The target was tetracycline repressor protein class A.

Target sequence: MPTPPRGRDATAAKPDTAPPGREQTRQRVVDAAIDLLTRGGRDAVTTRAVADAAGLQPPAIYRLFGDKEGLLDAVAEHGFTAFLATKHIDPDPQDPIEDLRNGWDVAVEFGLANPALFTLMYAEPARSDSPAFRTGMEILMGRVGRLAAGGWLRLDEELAAQTIHATARGAVLTWLSLPEDRRDPALFTTLRESMVTAVTQQEPAVRDAGPAGAARALRAVLPEETLLSSGERHLLREWLNRLATES

Starting nanobody sequence: DVQLVESGGGLVQAGGSLRLSCAASGFTISSTPMYWGRQAPGKGREWVSGIFRGGDVTAYASSVKGRFTISRDNAKNTLYLQMNNLKPEDTALYYCVKENYVGGLLVSSPSDFFYWGQGTQVTVSS

The two are predicted to dock like this:
Amino acid sequence: MPTPPRGRDATAAKPDTAPPGREQTRQRVVDAAIDLLTRGGRDAVTTRAVADAAGLQPPAIYRLFGDKEGLLDAVAEHGFTAFLATKHIDPDPQDPIEDLRNGWDVAVEFGLANPALFTLMYAEPARSDSPAFRTGMEILMGRVGRLAAGGWLRLDEELAAQTIHATARGAVLTWLSLPEDRRDPALFTTLRESMVTAVTQQEPAVRDAGPAGAARALRAVLPEETLLSSGERHLLREWLNRLATES
Amino acid sequence: DVQLVESGGGLVQAGGSLRLSCAASGFTISSTPMYWGRQAPGKGREWVSGIFRGGDVTAYASSVKGRFTISRDNAKNTLYLQMNNLKPEDTALYYCVKENYVGGLLVSSPSDFFYWGQGTQVTVSS
């Protein structure tokens, strides 16, 4: 009987390369888990079921992922990475509000195409700390930042991002929770347009770049400002009045 | 101006097939989600199928899933509904539907969110 080939160099190289067999095995397990998740939800993803589907014994699952939650974290990260690979980011959209609609629609499309994965990623708060999830939020914050820079937001950037995220997540999860005979696609349009109305203004607050435009925008919020004394507020308003009429 | 012109309806026996077409003008059909809706005699409007902006995500009402296929041809700016294994309960006026954003902050009802074509009649005899 021939001796099995030795695994030769388990020597840790500082490069991030895993042995090819281990990484291929890890990926095979993740793919099997995604298939089980898609067919039967979170409860179908057990270490035994995944090991059987991947042609392994359960101890191998524990060695690769630690526990069931570690496996589910890897599944969520893989699905999020695949989702992010389909994202289109226009760095200079001609219509930034339509770009916002497009981004919102893409998130919904992902959830409708991948319901079990979307539920795992967005209905379980513990998964919101993955690197892939944080990268997706960075893409959203980039879009929100461009809207803010153009004067299109009526909310601060963080609240706007949370509102955009909450409505897309809520639209998909609500749709999935409804019986099929009660699903009305008007849900998506209603929530998206409500979000756009809540988050944006139809005219940018600072339409003209320059001191006069900035002065008009700041003057508009001065009655609500509480950081300044009444005397300071009066003086600032007079300065802003002069700047707003400066040609 | 947005126009949606449906065609391809007609009379067909149960078990038969029809392919509906919707010629769109005034916009690019790949720039927005598109839908098919229907209204059977004496009933309200119901959605049948949708194709989302990316083109590879589709959705179907449970009553037609597995029998109907939505598709689009971006070069022809045309939406399709392939209807197979038709049943008498599929008898309805079928509409091509586009999202319709109202430019203001007020919308009077959810039906104002959608632009509906004129419809094409499908009648399935037993």

All structures described here were modeled, and the effects on binding are estimates that no experiment has tested.

The first variant combined F52W in CDR2 with Y101K in CDR3 (numbering is sequential along each chain). The binder's F52 had rested against the target's E109 and L112, and its Y101 against the target's R101 and E193. Computed binding went up, and both changes were kept. W52 retained the old contacts and also reached the target's F188, while K101 formed a salt bridge with the target's E98. Either the larger ring or the new charge pair could have been responsible.

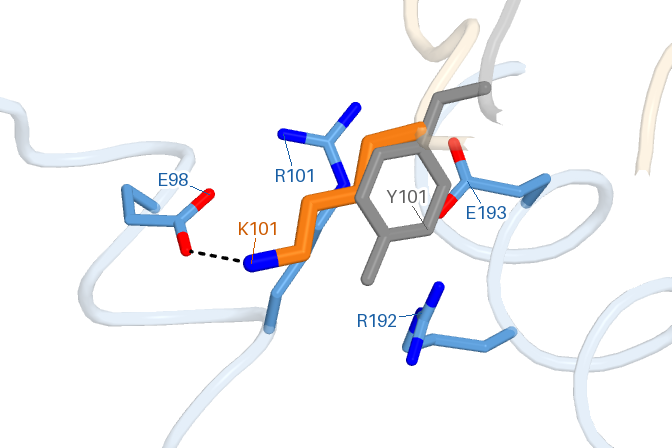
Y101K near the target's E98, R101, R192 and E193, with the old binder overlaid on the new pose (old side chain gray, new one orange, target residues blue). Throughout, dashed lines are the polar contacts of just the one model drawn; the text follows the consensus of the predictions, so the two can differ.

K101G removed the lysine that lay along the target's E98 and R101. This was predicted to be strongly deleterious, and the binder could no longer be placed reliably. Glycine offers no charge and loosens the backbone, both plausible costs here.

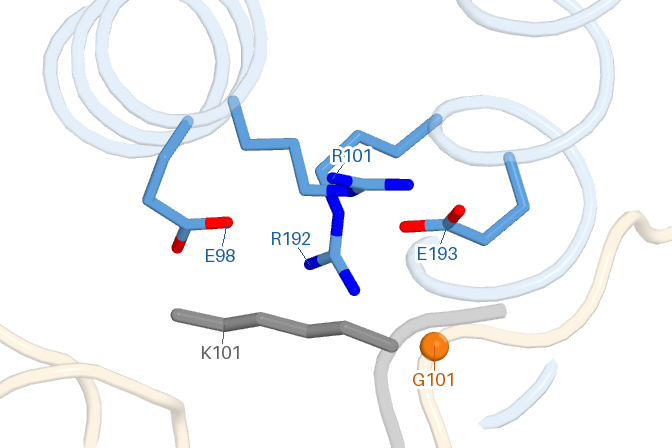
K101G with the target's E98, R101, R192 and E193.

In CDR2, V57N replaced a valine that sat against the target's E109 and L112. Computed binding fell sharply, and no dependable pose emerged. A polar amide was probably a poor substitute for a small hydrophobic group beside the target's leucine.

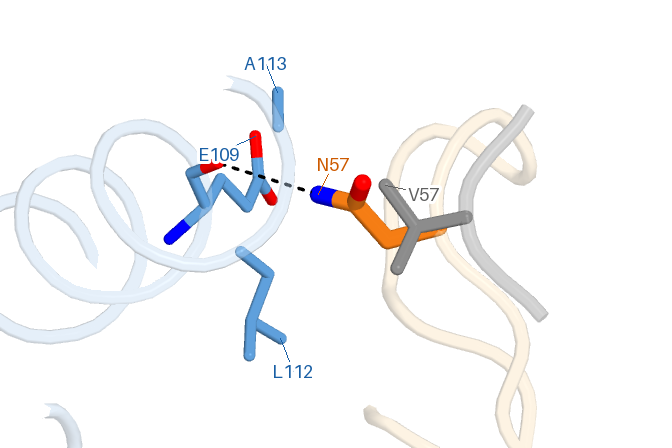
V57N with the target's E109, L112 and A113.

Three CDR3 changes came together in G104L, L106N and F113W. On the target, the glycine had grazed T197 and Q202, the leucine had met V221, and the phenylalanine had leaned on T190 and E193. The variant was expected to reduce affinity greatly. Its pose was too uncertain to reveal whether added bulk or a lost hydrophobic contact was to blame.

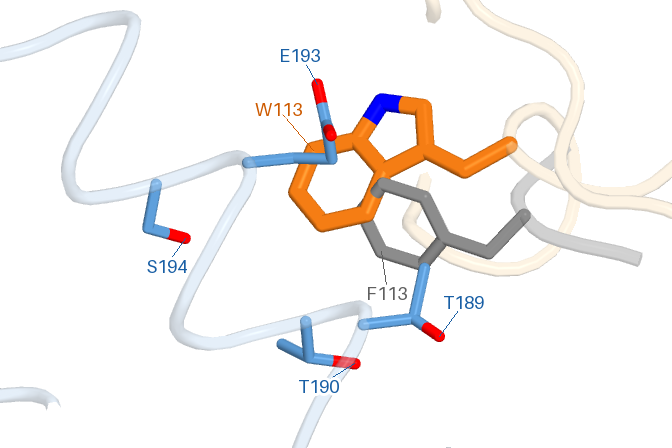
F113W with the target's T189, T190, E193 and S194.

F113L alone put a leucine in place of the ring that met the target's T190 and E193. Computed binding rose substantially, and this became the best design so far. The leucine made only light contact with the target's A186, T189 and T190, and the binder's K101 lay less closely against E98. These contacts did not explain the gain, although a smaller side chain may have let the loop settle more comfortably.

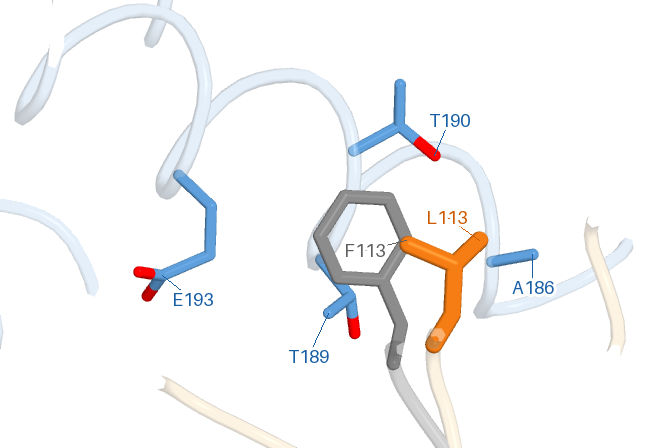
F113L with the target's A186, T189, T190 and E193.

The next variant carried A59G in CDR2 and L105F and L113M in CDR3. The original residues had made only glancing contacts with the target: A59 with W175, L105 with S194, and L113 with A186, T189 and T190. The set was predicted to be deleterious. F105 gained contact with the target's T190 and S194, and M113 with T189 and T190, but both G59 and the framework residue W47 lost the target's W175. That loss may have outweighed the additions.

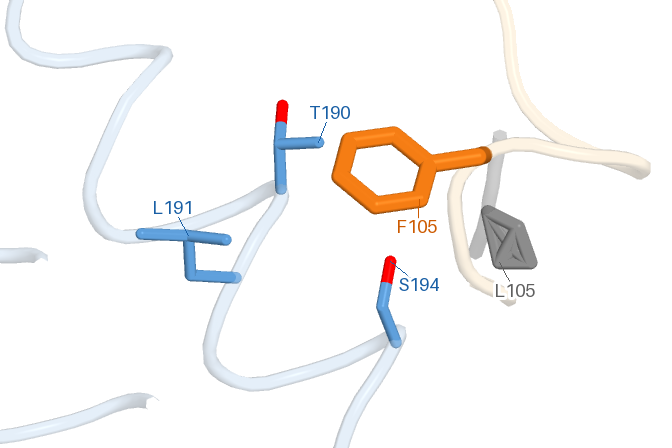
L105F with the target's T190, L191 and S194, the old binder overlaid on the new pose.

R53K exchanged one positive CDR2 residue for another. The arginine had formed salt bridges with the target's E98 and D105, touched N102, and sat near the like-charged R192. Computed binding went down. Lysine kept both salt bridges and hydrogen-bonded to the target's N102, so the contacts offered no clear reason.

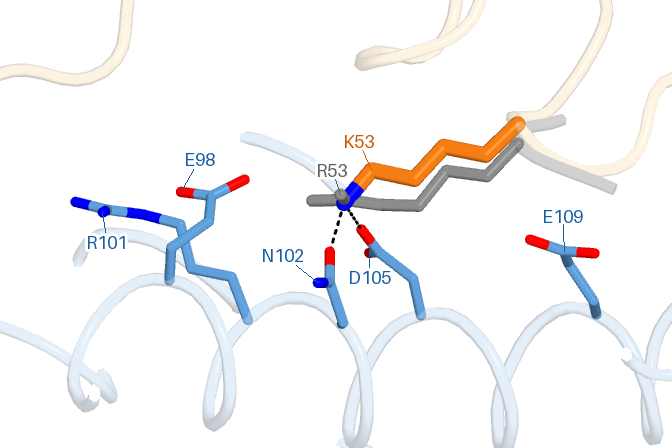
R53K with the target's E98, R101, N102, D105 and E109.

R53K was then paired with L105N, which replaced the CDR3 leucine that skimmed the target's S194. The pair was expected to reduce affinity, and the F113L variant remained the best design so far. K53 still bridged to the target's D105 but not to E98, and N105 merely brushed T197. The binder also lost W47's contact with W175 and D56's salt bridge with the target's K87, which may have contributed.

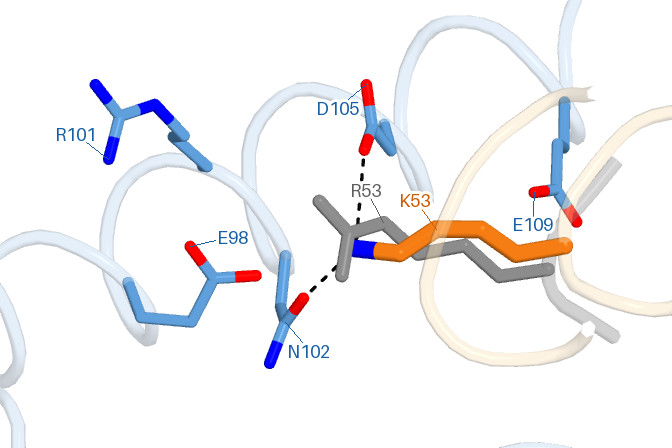
R53K in the two-change variant, with the target's E98, R101, N102, D105 and E109.

Another variant joined R53K and L105N with P33F in CDR1, where the proline had lightly touched the target's D105 and R192. This was predicted to be beneficial, and all three changes were carried forward. F33 lay against the target's P185, as did the binder's W52, and A59 closed on the target's W175. Because the same variant without P33F had fared worse, phenylalanine appeared to make the difference in this background, perhaps because an aromatic face stacks well against proline.

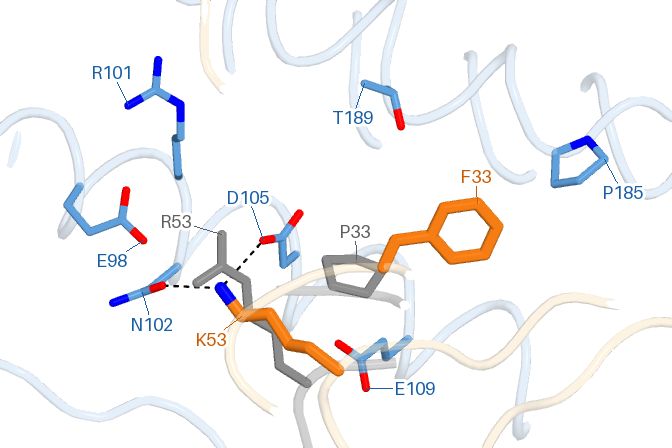
R53K and P33F with the target's E98, R101, N102, D105, E109, P185 and T189.

G103Y, L113P and F114Y all fell in CDR3. The G103 backbone had hydrogen-bonded to the target's E193 and Q202, L113 now rested on T190 and E193, and F114 covered A186 and T189. Computed binding dropped steeply. Y103 made new contacts with the target's V196 and T200 to Q202, and Y114 stayed on A186, but P113 only grazed T189 and W52 left P185. Proline may have distorted the loop, though no change was tested separately.

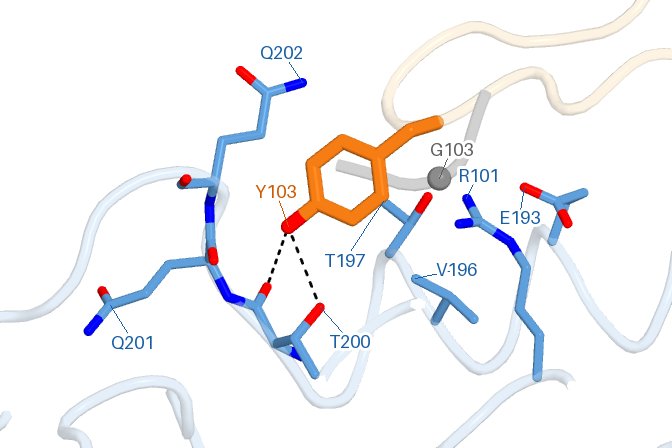
G103Y with the target's R101, E193, V196, T197, T200, Q201 and Q202.

F33G, G103P and L113N altered the binder's ring on P185, its backbone link to E193 and Q202, and its leucine on T190 and E193. A large reduction in affinity was expected. G33 had no lasting contact, P103 lost the hydrogen bonds, and N113 touched the target's T189 instead. The binder's W52 also left P185, and W47 traded the target's R183 for D184. Weakening several anchors at once probably accounted for the size of the loss.

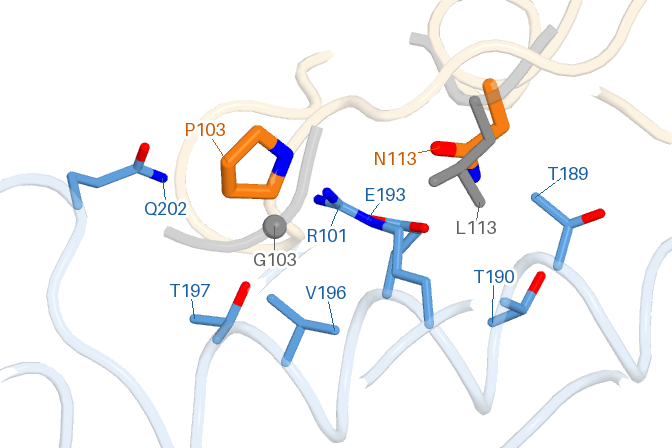
G103P and L113N with the target's R101, T189, T190, E193, V196, T197 and Q202.

F33I, V57F and F114T spanned all three loops. On the target, F33 had contacted P185, V57 had contacted E109, L112 and A113, and F114 had contacted A186 and T189. The combination was predicted to be deleterious. I33 gave up P185, F57 kept L112 and a backbone hydrogen bond to E109, and T114 made no persistent contact. The two lost rings were a plausible cause, leaving the effect of V57F uncertain.

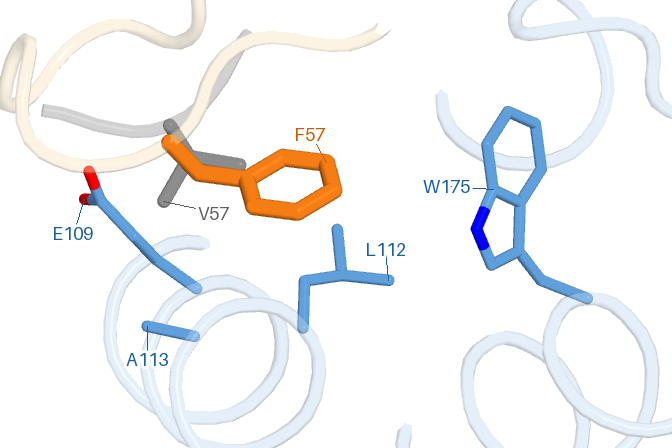
V57F with the target's E109, L112, A113 and W175.

T32Y changed a CDR1 threonine that had no stable contact with the target. It was predicted to be neutral and was not kept. The tyrosine found no partner either, consistent with a position outside the interface.

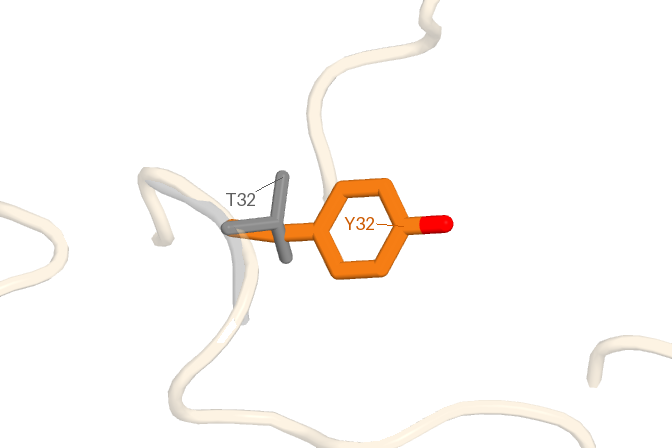
T32Y, with no target residue close enough to be drawn.

G103N added a side chain to the CDR3 glycine whose backbone bonded to the target's E193 and Q202. Computed binding was essentially unchanged, and glycine was retained. N103 only brushed Q202, but the neighboring V102 gained a backbone hydrogen bond to the target's R101, which may have compensated.

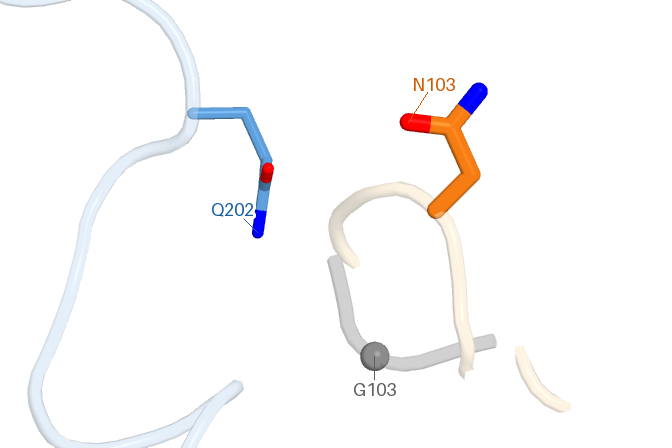
G103N with the target's Q202, the old binder overlaid on the new pose.

T32Y returned alongside G54N in CDR2 and N105S in CDR3. Of the old residues, only G54 had engaged the target, through a backbone hydrogen bond to E109. The variant was expected to enhance affinity and became the best design so far. N54 kept that bond and added close contact with E109, and the K53 backbone bonded to the same glutamate. Neither Y32 nor S105 held a contact, so G54N was the likeliest contributor, although it was not isolated.

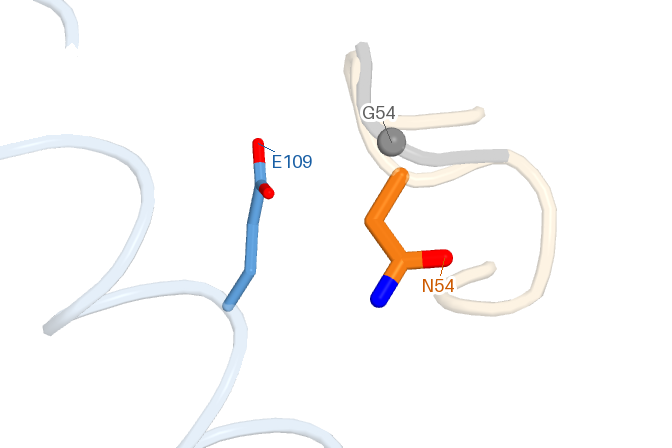
G54N with the target's E109, the old binder overlaid on the new pose.

V107F and L113F placed two rings in CDR3, where V107 had made no regular contact and L113 had met the target's T190 and E193. Computed binding went down. F107 found no partner and F113 touched the same residues as leucine, but the pose shifted: F33 left the target's P185, and W47 lost W175 and R183. This agreed with the earlier preference for leucine at 113, though V107F may have shared the responsibility.

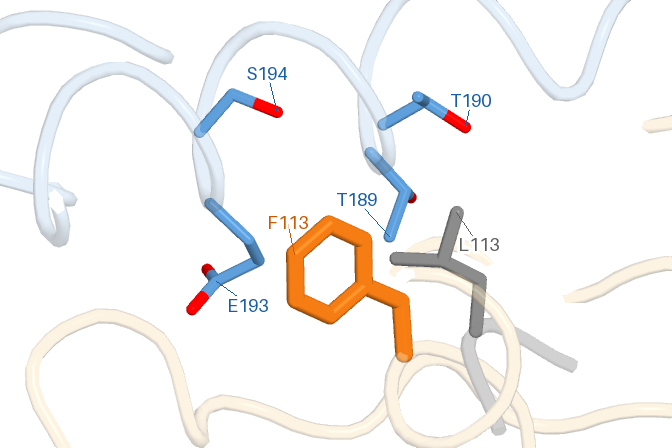
L113F with the target's T189, T190, E193 and S194.

V102R, D112A and F114Q also lay in CDR3. The V102 backbone had bonded to the target's E193, D112 had lacked a consistent partner, and F114 had covered the target's A186 and T189. The set was predicted to be strongly deleterious. R102 kept its backbone bond and A112 remained unengaged, but Q114 scarcely reached A186. The pose moved, loosening N54 from E109 and G103 from E193. Losing the ring at 114 may have contributed, as might placing an arginine near the target's R101.

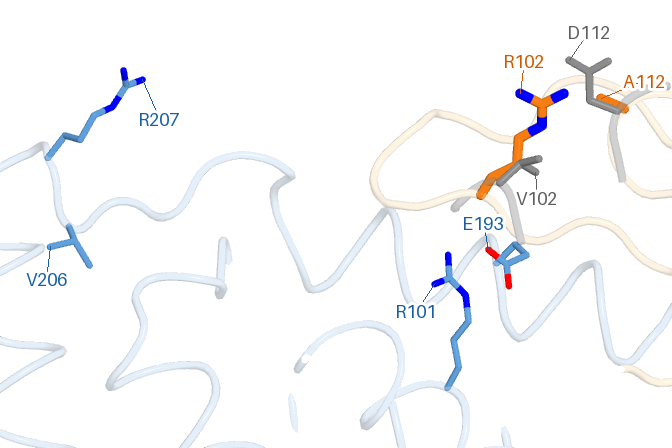
V102R and D112A with the target's R101, E193, V206 and R207.

The best design overall was therefore the variant that introduced T32Y, G54N and N105S. Relative to the start, it carried T32Y, P33F, F52W, R53K, G54N, Y101K, L105S and F113L. Its modeled interface was confident, and its predicted binding was much stronger.

Final sequence: DVQLVESGGGLVQAGGSLRLSCAASGFTISSYFMYWGRQAPGKGREWVSGIWKNGDVTAYASSVKGRFTISRDNAKNTLYLQMNNLKPEDTALYYCVKENKVGGSLVSSPSDLFYWGQGTQVTVSS

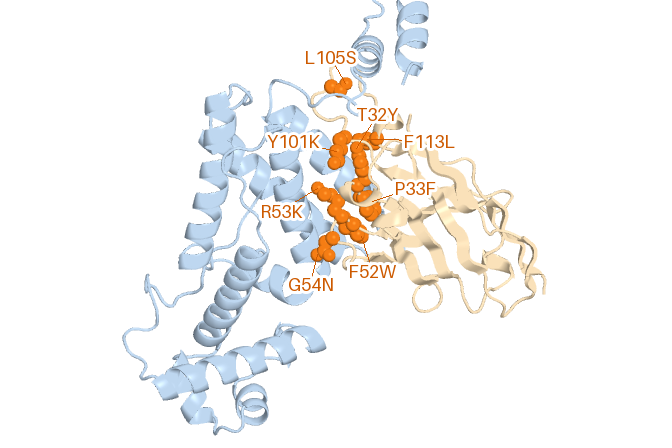
The final complex, with the target pale blue, the binder pale orange and side chains that differ from the start as orange spheres.

Taken together, the predictions favored aromatic binder residues at 33, 47 and 52, covering the target's P185, W175, L112 and F188, with a compact valine at 57 beside L112. They favored positive side chains at 101 and 53, facing the target's E98 and D105, although lysine at 53 was not an improvement by itself. Asparagine at 54 suited the target's E109, and the binder's E99 remained paired with R192. Along the target's helix from A186 to T197, the preferred arrangement was leucine at 113, phenylalanine at 114 and backbone hydrogen bonds from binder residues 102 to 104.

The clearest things to avoid were glycine at 101, asparagine at 57 and phenylalanine at 113. Variants that removed the ring at 33 or replaced F114 also had lower computed binding, though always alongside other changes. Extra contacts alone did not ensure a predicted gain, particularly when the existing ones around the target's W175 and P185 were disturbed.